The starting design, a 78-residue minibinder, sat with its second and third helices against strands and neighboring loops of UPF0235 protein C4553_01400. All structures and binding effects described here are predictions from modeling, not measurements.

Target sequence: MKIFVKAKPNSKTEKVEQINEANFNVFVKEPPVQGKANKAIILALARHFNTSPSKISIISGHNSRQKVIKIIE

Starting binder sequence: SALELMEEAAEDPINFNFILHKVSRAIARDEFGIDPDNSSYEEAELENEIFDYLEAEYAKYGDPEIALRRVLRILARR

Predicted complex (target, then binder):
């Protein structure tokens, strides 16, 4: 499964907002230092999809707010 | 080409953001010499700006060619 994520770092709260079947806004508290925000995004998505973080990978846009993410089912 | 991708995005609402992402990365590479797969955080911010401009101009004008042309003009004036 492949999804498009718009990352929203420096948020007051963590939230996963589903826009449609393939598009998500992901809010994380961590700063836009990409290593910290990326880890938080993966963890937030793992919780949202009720799956392991090991099944979620960023395949494009590692240092960008726009990301393509693969989720192994 | 960037125009062909923008036209494809305009016709595919489900994949619009996936295709727009490709366009923004292509413009960053072709116009600014940035490797999207090996960029600094500062270089990635330009890619983010291009994506945001493409999205906004397309939302405003509803035409992929007009949106692309306007974004390229905005970037040329930076």
């Amino acid at each position: 499964m492949k999804i498009f994520v718009k990352a929203k770092p420096n948020s007051k709260t963590e939230k996963v907002e589903q826009i449609n079947e393939a598009n998500f806004n992901v809010f994380v508290k961590e700063p836009p230092v990409q290593g910290k925000a990326n880890k938080a995004i993966i963890l937030a998505l793992a919780r949202h999809f009720n799956t392991s973080p090991s099944k979620i990978s960023i395949i494009s846009g590692h240092n960008s707010r726009q990301k393509v993410i693969k989720i192994i089912e | 080409s960037a125009l062909e991708l923008m036209e494809e995005a305009a016709e595919d609402p489900i994949n619009f953001n996936f295709i727009l992402h490709k366009v923004s990365r292509a413009i960053a590479r072709d116009e600014f010499g940035i490797d999207p797969d090996n960029s600094s955080y500062e270089e990635a911010e330009l890619e983010n700006e291009i994506f945001d401009y493409l999205e906004a101009e397309y939302a405003k004008y509803g035409d992929p060619e007009i949106a692309l042309r306007r974004v390229l003009r905005i970037l040329a004036r930076r």

The binder's Asn17, Phe18, His21 and Phe51 gathered around the target's Phe4. Along helix 3, the binder's Asn48 and several acidic residues faced the target's Ser64, Arg65 and Lys6. Every mutation below was made in the binder.

Trial 1 combined I14L and N48F. Ile14 had grazed the target's Glu21 and Asn23, while Asn48 had hydrogen-bonded to the target's Ser64 and the backbone of Arg65. The pair left the predicted hold on the target far looser than that of the starting design. No reliable bound arrangement emerged. Phenylalanine cannot make asparagine's side-chain hydrogen bonds, a plausible cause, although I14L may have contributed.

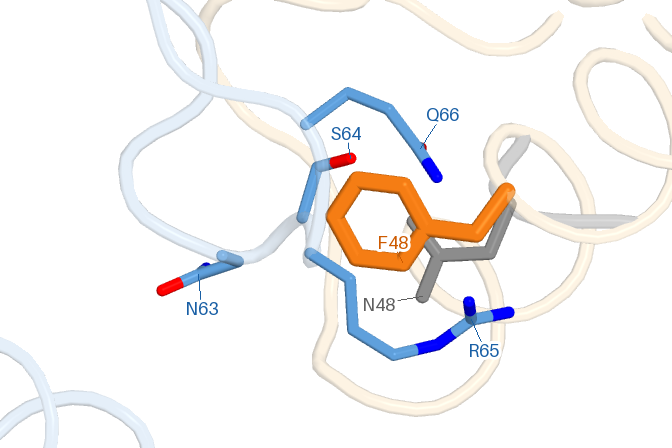
N48F laid onto the earlier design's pose near target Asn63 to Gln66, with the old side chain gray, the new one orange and target residues blue. Only one of the repeated predictions is pictured each time, with dashes for its possible hydrogen bonds; the description keeps to bonds found in a majority of the models.

Trial 2 introduced N17H, D52N and E55Q. Asn17 had rested on the target's Phe4 and hydrogen-bonded to its Asn23; Asp52 and Glu55 had formed salt bridges with its Arg65 and Lys6, respectively. The result was a large predicted regression from the starting design, and the binder's placement became uncertain. Neutralizing both acids probably weakened attraction to these basic residues, and histidine may have fitted poorly.

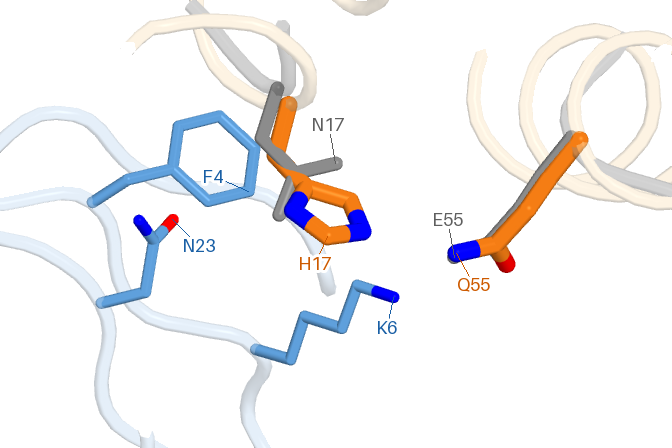
N17H and E55Q laid onto the earlier design's pose beside target Phe4, Lys6 and Asn23.

Trial 3 made N17M, F18Y and F51L. Besides Asn17, this altered Phe18, which had lain against the target's Lys2, Ile3, Phe4 and Val68, and Phe51, against its Phe4, Lys6 and Gln66. These mutations pushed predicted binding sharply downward, leaving no dependable pose. Three neighbors of the target's Phe4 had changed together, so none could be blamed individually.

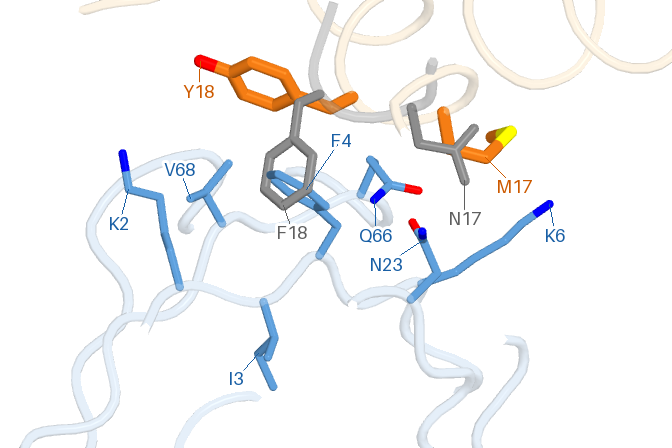
F18Y and N17M with target Lys2, Ile3, Phe4, Lys6, Asn23, Gln66 and Val68.

Trial 4 combined F18L, S40Y and Y41F. Phe18 had covered the target's Phe4 patch, Ser40 had brushed its Asn63, and Tyr41 had contacted its Val33, Gln34 and Asn63. The set appeared to hurt predicted binding badly, and the complex could not be modeled with confidence. A smaller side chain at 18, added bulk at 40 and the lost hydroxyl at 41 were all possible causes.

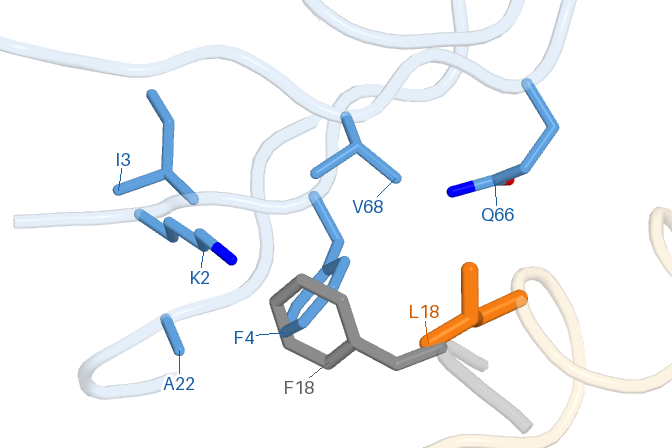
F18L with target Lys2, Ile3, Phe4, Ala22, Gln66 and Val68.

Trial 5 tested F18L alone, replacing the ring that had spanned the target's Lys2, Ile3, Phe4 and Val68. With this mutation present, the binder's hold was predicted to loosen greatly. Again no trustworthy pose resulted, so F18L could have accounted for trial 4 by itself. Leucine is also hydrophobic, which suggested that this patch needed phenylalanine's size and flat shape.

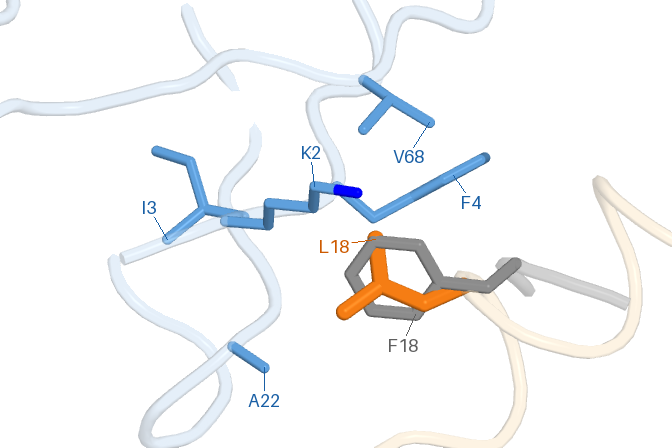
F18L beside target Lys2, Ile3, Phe4, Ala22 and Val68.

Trial 6 made F51Y, at the ring that had leaned on the target's Phe4, Lys6 and Gln66. It left the predicted hold plainly looser than that of the starting design, with the bound position unresolved. Tyrosine adds only a hydroxyl, which may have crowded the site or been buried without a partner.

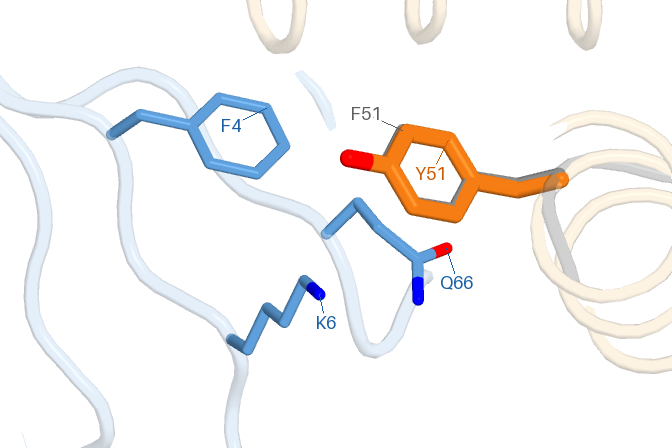
F51Y with target Phe4, Lys6 and Gln66.

Trial 7 introduced N17G, S39P and R77A. Asn17 had engaged the target's Phe4 and Asn23, the backbone of Ser39 had hydrogen-bonded to its Asn63, and Arg77 had made no stable contact. The variant was a large predicted step back, without a credible docked structure. Glycine removes the side chain and tends to destabilize helices, while proline restricts the backbone and lacks an amide hydrogen; either could have mattered.

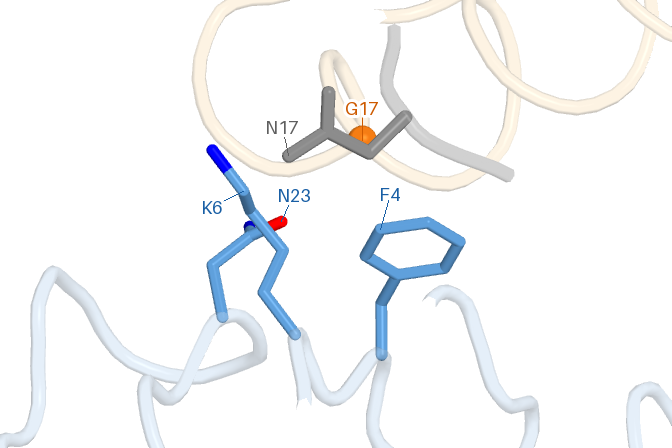
N17G with target Phe4, Lys6 and Asn23.

Trial 8 combined F16M, E47Q and N48D. Phe16 had made no lasting target contact, Glu47 had skimmed the target's Ser64, and Asn48 had bonded to its Ser64 and Arg65 backbone. The mutations drove predicted binding strongly upward, and all were carried forward in the best design so far. Asp48 kept those hydrogen bonds, reached the target's Gln66 and added a salt bridge with its Arg65. Elsewhere, the binder's Ile14 backbone bonded to target Asn23, His21 reached target Val68, and Ala44 met target Ser64. The salt bridge was a plausible contributor, but Met16 and Gln47, though lacking steady target contacts, could have acted indirectly.

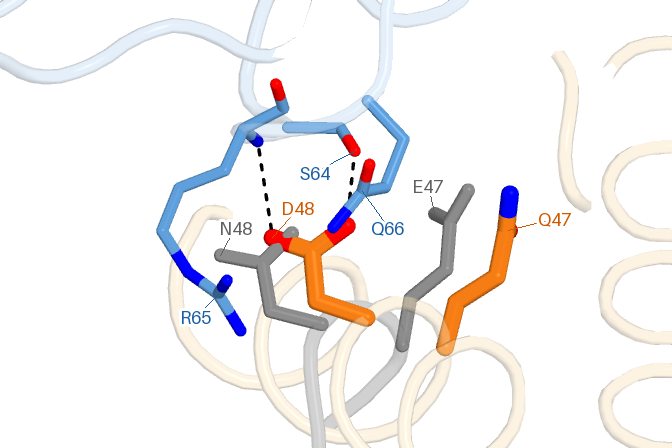
N48D and E47Q with target Ser64, Arg65 and Gln66.

Trial 9 made F18M, D48H and D52I. Phe18 had occupied the target's hydrophobic patch, and Asp48 and Asp52 had both paired with its Arg65 and contacted its Gln66. Relative to the best design so far, the set seemed to damage predicted binding severely. The model gave no firm placement, plausibly because an important ring and the charges of both aspartates were lost together.

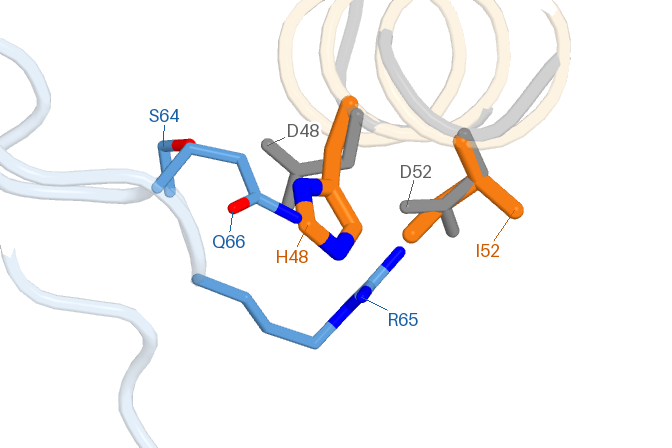
D48H and D52I laid onto the earlier design's pose near target Ser64, Arg65 and Gln66.

Trial 10 paired H21Y with F51S. His21 had touched the target's Phe4 and Val68 and hydrogen-bonded to its Ser60; Phe51 had rested against its Phe4, Lys6 and Gln66. With both in place, the hold was expected to loosen considerably. Tyr21 kept histidine's contacts and also reached the target's Gln66 and Gly61 backbone. Ser51 retained only a hydrogen bond to target Gln66, and the binder's Asp52 lost its bond to that residue. Losing the ring at 51 probably outweighed the added contacts, although neither mutation was tested alone.

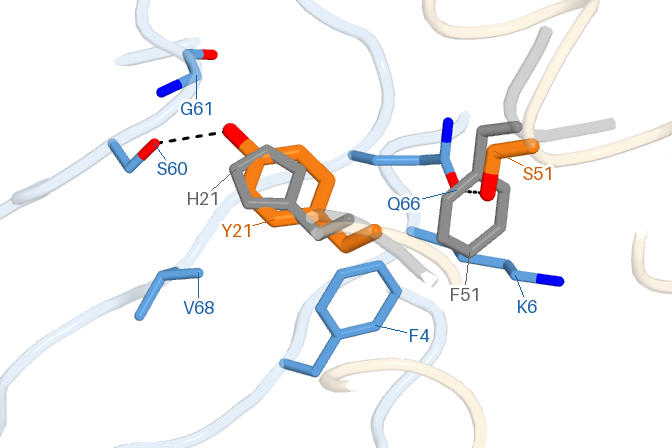
H21Y and F51S with target Phe4, Lys6, Ser60, Gly61, Gln66 and Val68.

Trial 11 introduced S39A and D48S. Ser39 had bonded through its backbone to the target's Asn63, and Asp48 had made hydrogen bonds and a salt bridge along its Ser64 to Gln66 stretch. The pair left the predicted hold plainly tighter, and both were retained in the best design so far. Ala39 preserved the backbone bond. Ser48 gave up the salt bridge but hydrogen-bonded to the target's Ser64, Gln66 and Arg65 backbone. A compact hydrogen-bonding group therefore seemed to matter more than charge at 48, though Ala39 may have shared the credit.

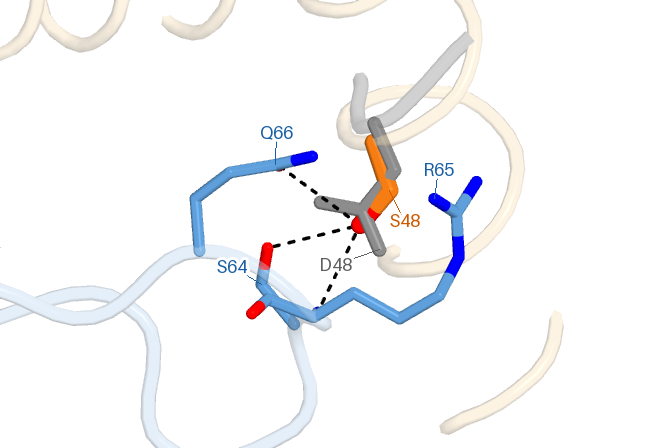
D48S with target Ser64, Arg65 and Gln66.

Trial 12 tested N17G alone, removing the side chain that had contacted the target's Phe4 and Asn23. It was a large predicted regression from the best design so far, and no convincing pose was found. Asparagine's packing and hydrogen bond probably mattered, as the setbacks involving histidine and methionine also hinted, though glycine may additionally have weakened the helix.

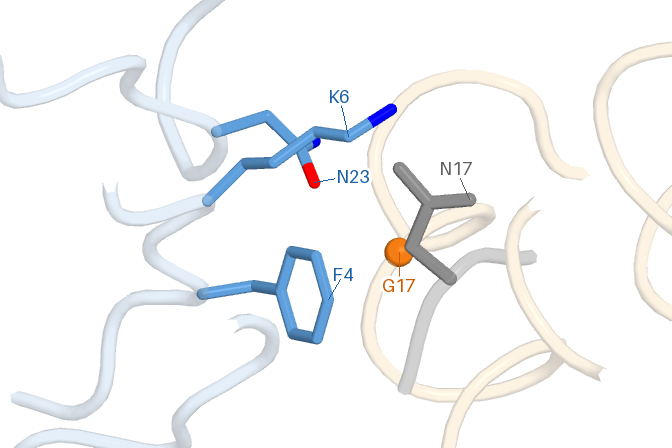
N17G beside target Phe4, Lys6 and Asn23.

Trial 13 combined I14L, Y41A and F51L. Ile14 had touched the target's Glu21 and bonded through its backbone to Asn23, Tyr41 had lain on the target's Pro32, and Phe51 had contacted its Phe4, Lys6 and Gln66. Together they sent predicted binding steeply downward and left the docking in doubt. Removing both aromatic rings probably reduced packing, but the individual effects were not separated.

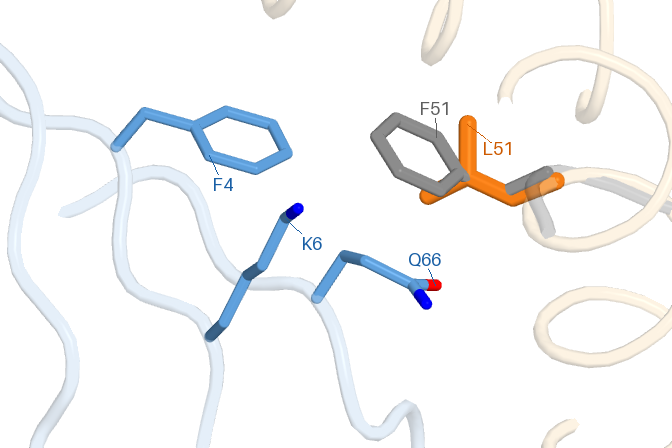
F51L laid onto the earlier design's pose near target Phe4, Lys6 and Gln66.

Trial 14 made E11R in helix 1, where Glu11 had no persistent target contact. The mutation seemed to help predicted binding plainly and was carried into the best design so far. Arg11 made no steady contact either, so the contacts did not explain the gain.

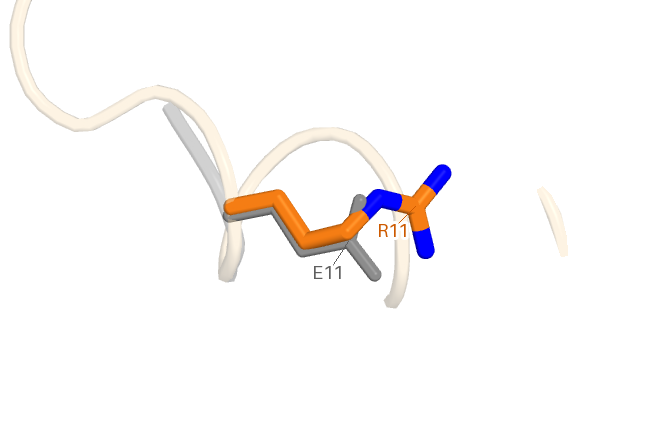
E11R, with no target residue close enough to be drawn.

Trial 15 introduced N17G, Y41E and S48D. Asn17 had engaged the target's Phe4 and Asn23, Tyr41 its Pro32 and Asn63, and Ser48 its Ser64 to Gln66 stretch. With these mutations, the hold was predicted to slacken greatly. Gly17 only grazed its former partners, and Glu41 hardly reached the target's Gln34 and Asn63. Asp48 restored the salt bridge to target Arg65 and His21 regained target Val68, but the binder's Ala44 and Gln47 lost target Ser64. Given trial 12, N17G was a likely major cause.

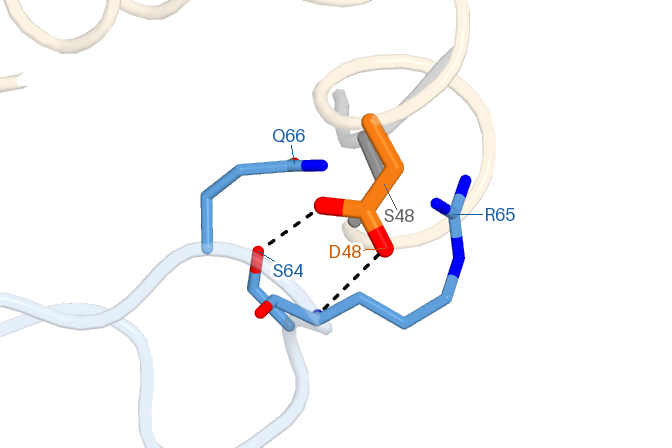
S48D with target Ser64, Arg65 and Gln66.

Trial 16 paired Y41E with S48M. Tyr41 had rested on the target's Pro32 and Asn63, and Ser48 had hydrogen-bonded along its Ser64 to Gln66 stretch. The pair left the predicted hold far looser than in the best design so far, with no well-defined complex. Methionine is longer than serine and lacks its hydroxyl, while glutamate offers no ring for packing, so either could have been responsible.

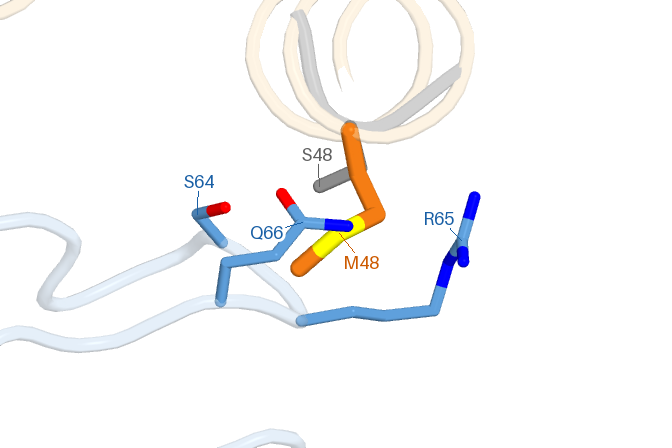
S48M laid onto the earlier design's pose near target Ser64, Arg65 and Gln66.

The best design overall came from trial 14 and differed from the start by E11R, F16M, S39A, E47Q and N48S. It was predicted to bind far better than the starting design, with a confidently modeled interface.

Final binder sequence: SALELMEEAARDPINMNFILHKVSRAIARDEFGIDPDNASYEEAELQSEIFDYLEAEYAKYGDPEIALRRVLRILARR

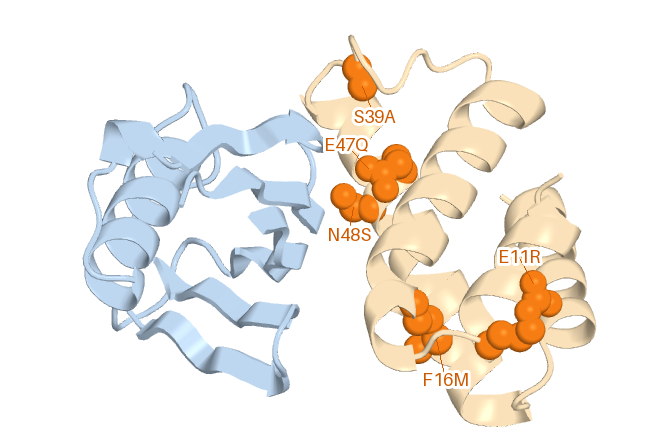
The final complex, with the target pale blue, the binder pale orange and side chains that differ from the start as orange spheres.

The predictions favored a binder that surrounded the target's Phe4 with phenylalanine at 18 and 51 and asparagine at 17, which also bonded to target Asn23. The evidence was most direct here, since F18L, F51Y and N17G each reduced predicted binding alone. At binder position 48, they favored a small polar side chain, with serine in the best design, to hydrogen-bond along the target's Ser64 to Gln66. Phenylalanine, histidine and methionine there appeared only in poorer variants, always alongside other mutations.

The best design also kept the binder's Glu45 and Asp52 against target Arg65, Glu55 against target Lys6, and Tyr41 on target Pro32 and Asn63. Its His21 and Arg25 bonded to target Ser60, Gln47 to target Ser64, and the Ala39 backbone to target Asn63. None of these contacts was tested in isolation. Overall, the predictions favored preserving the aromatic packing and its polar border, and avoiding altered rings at 18 and 51, glycine at 17, bulk at 48 and, more tentatively, loss of the ring at 41 or the acids at 52 and 55.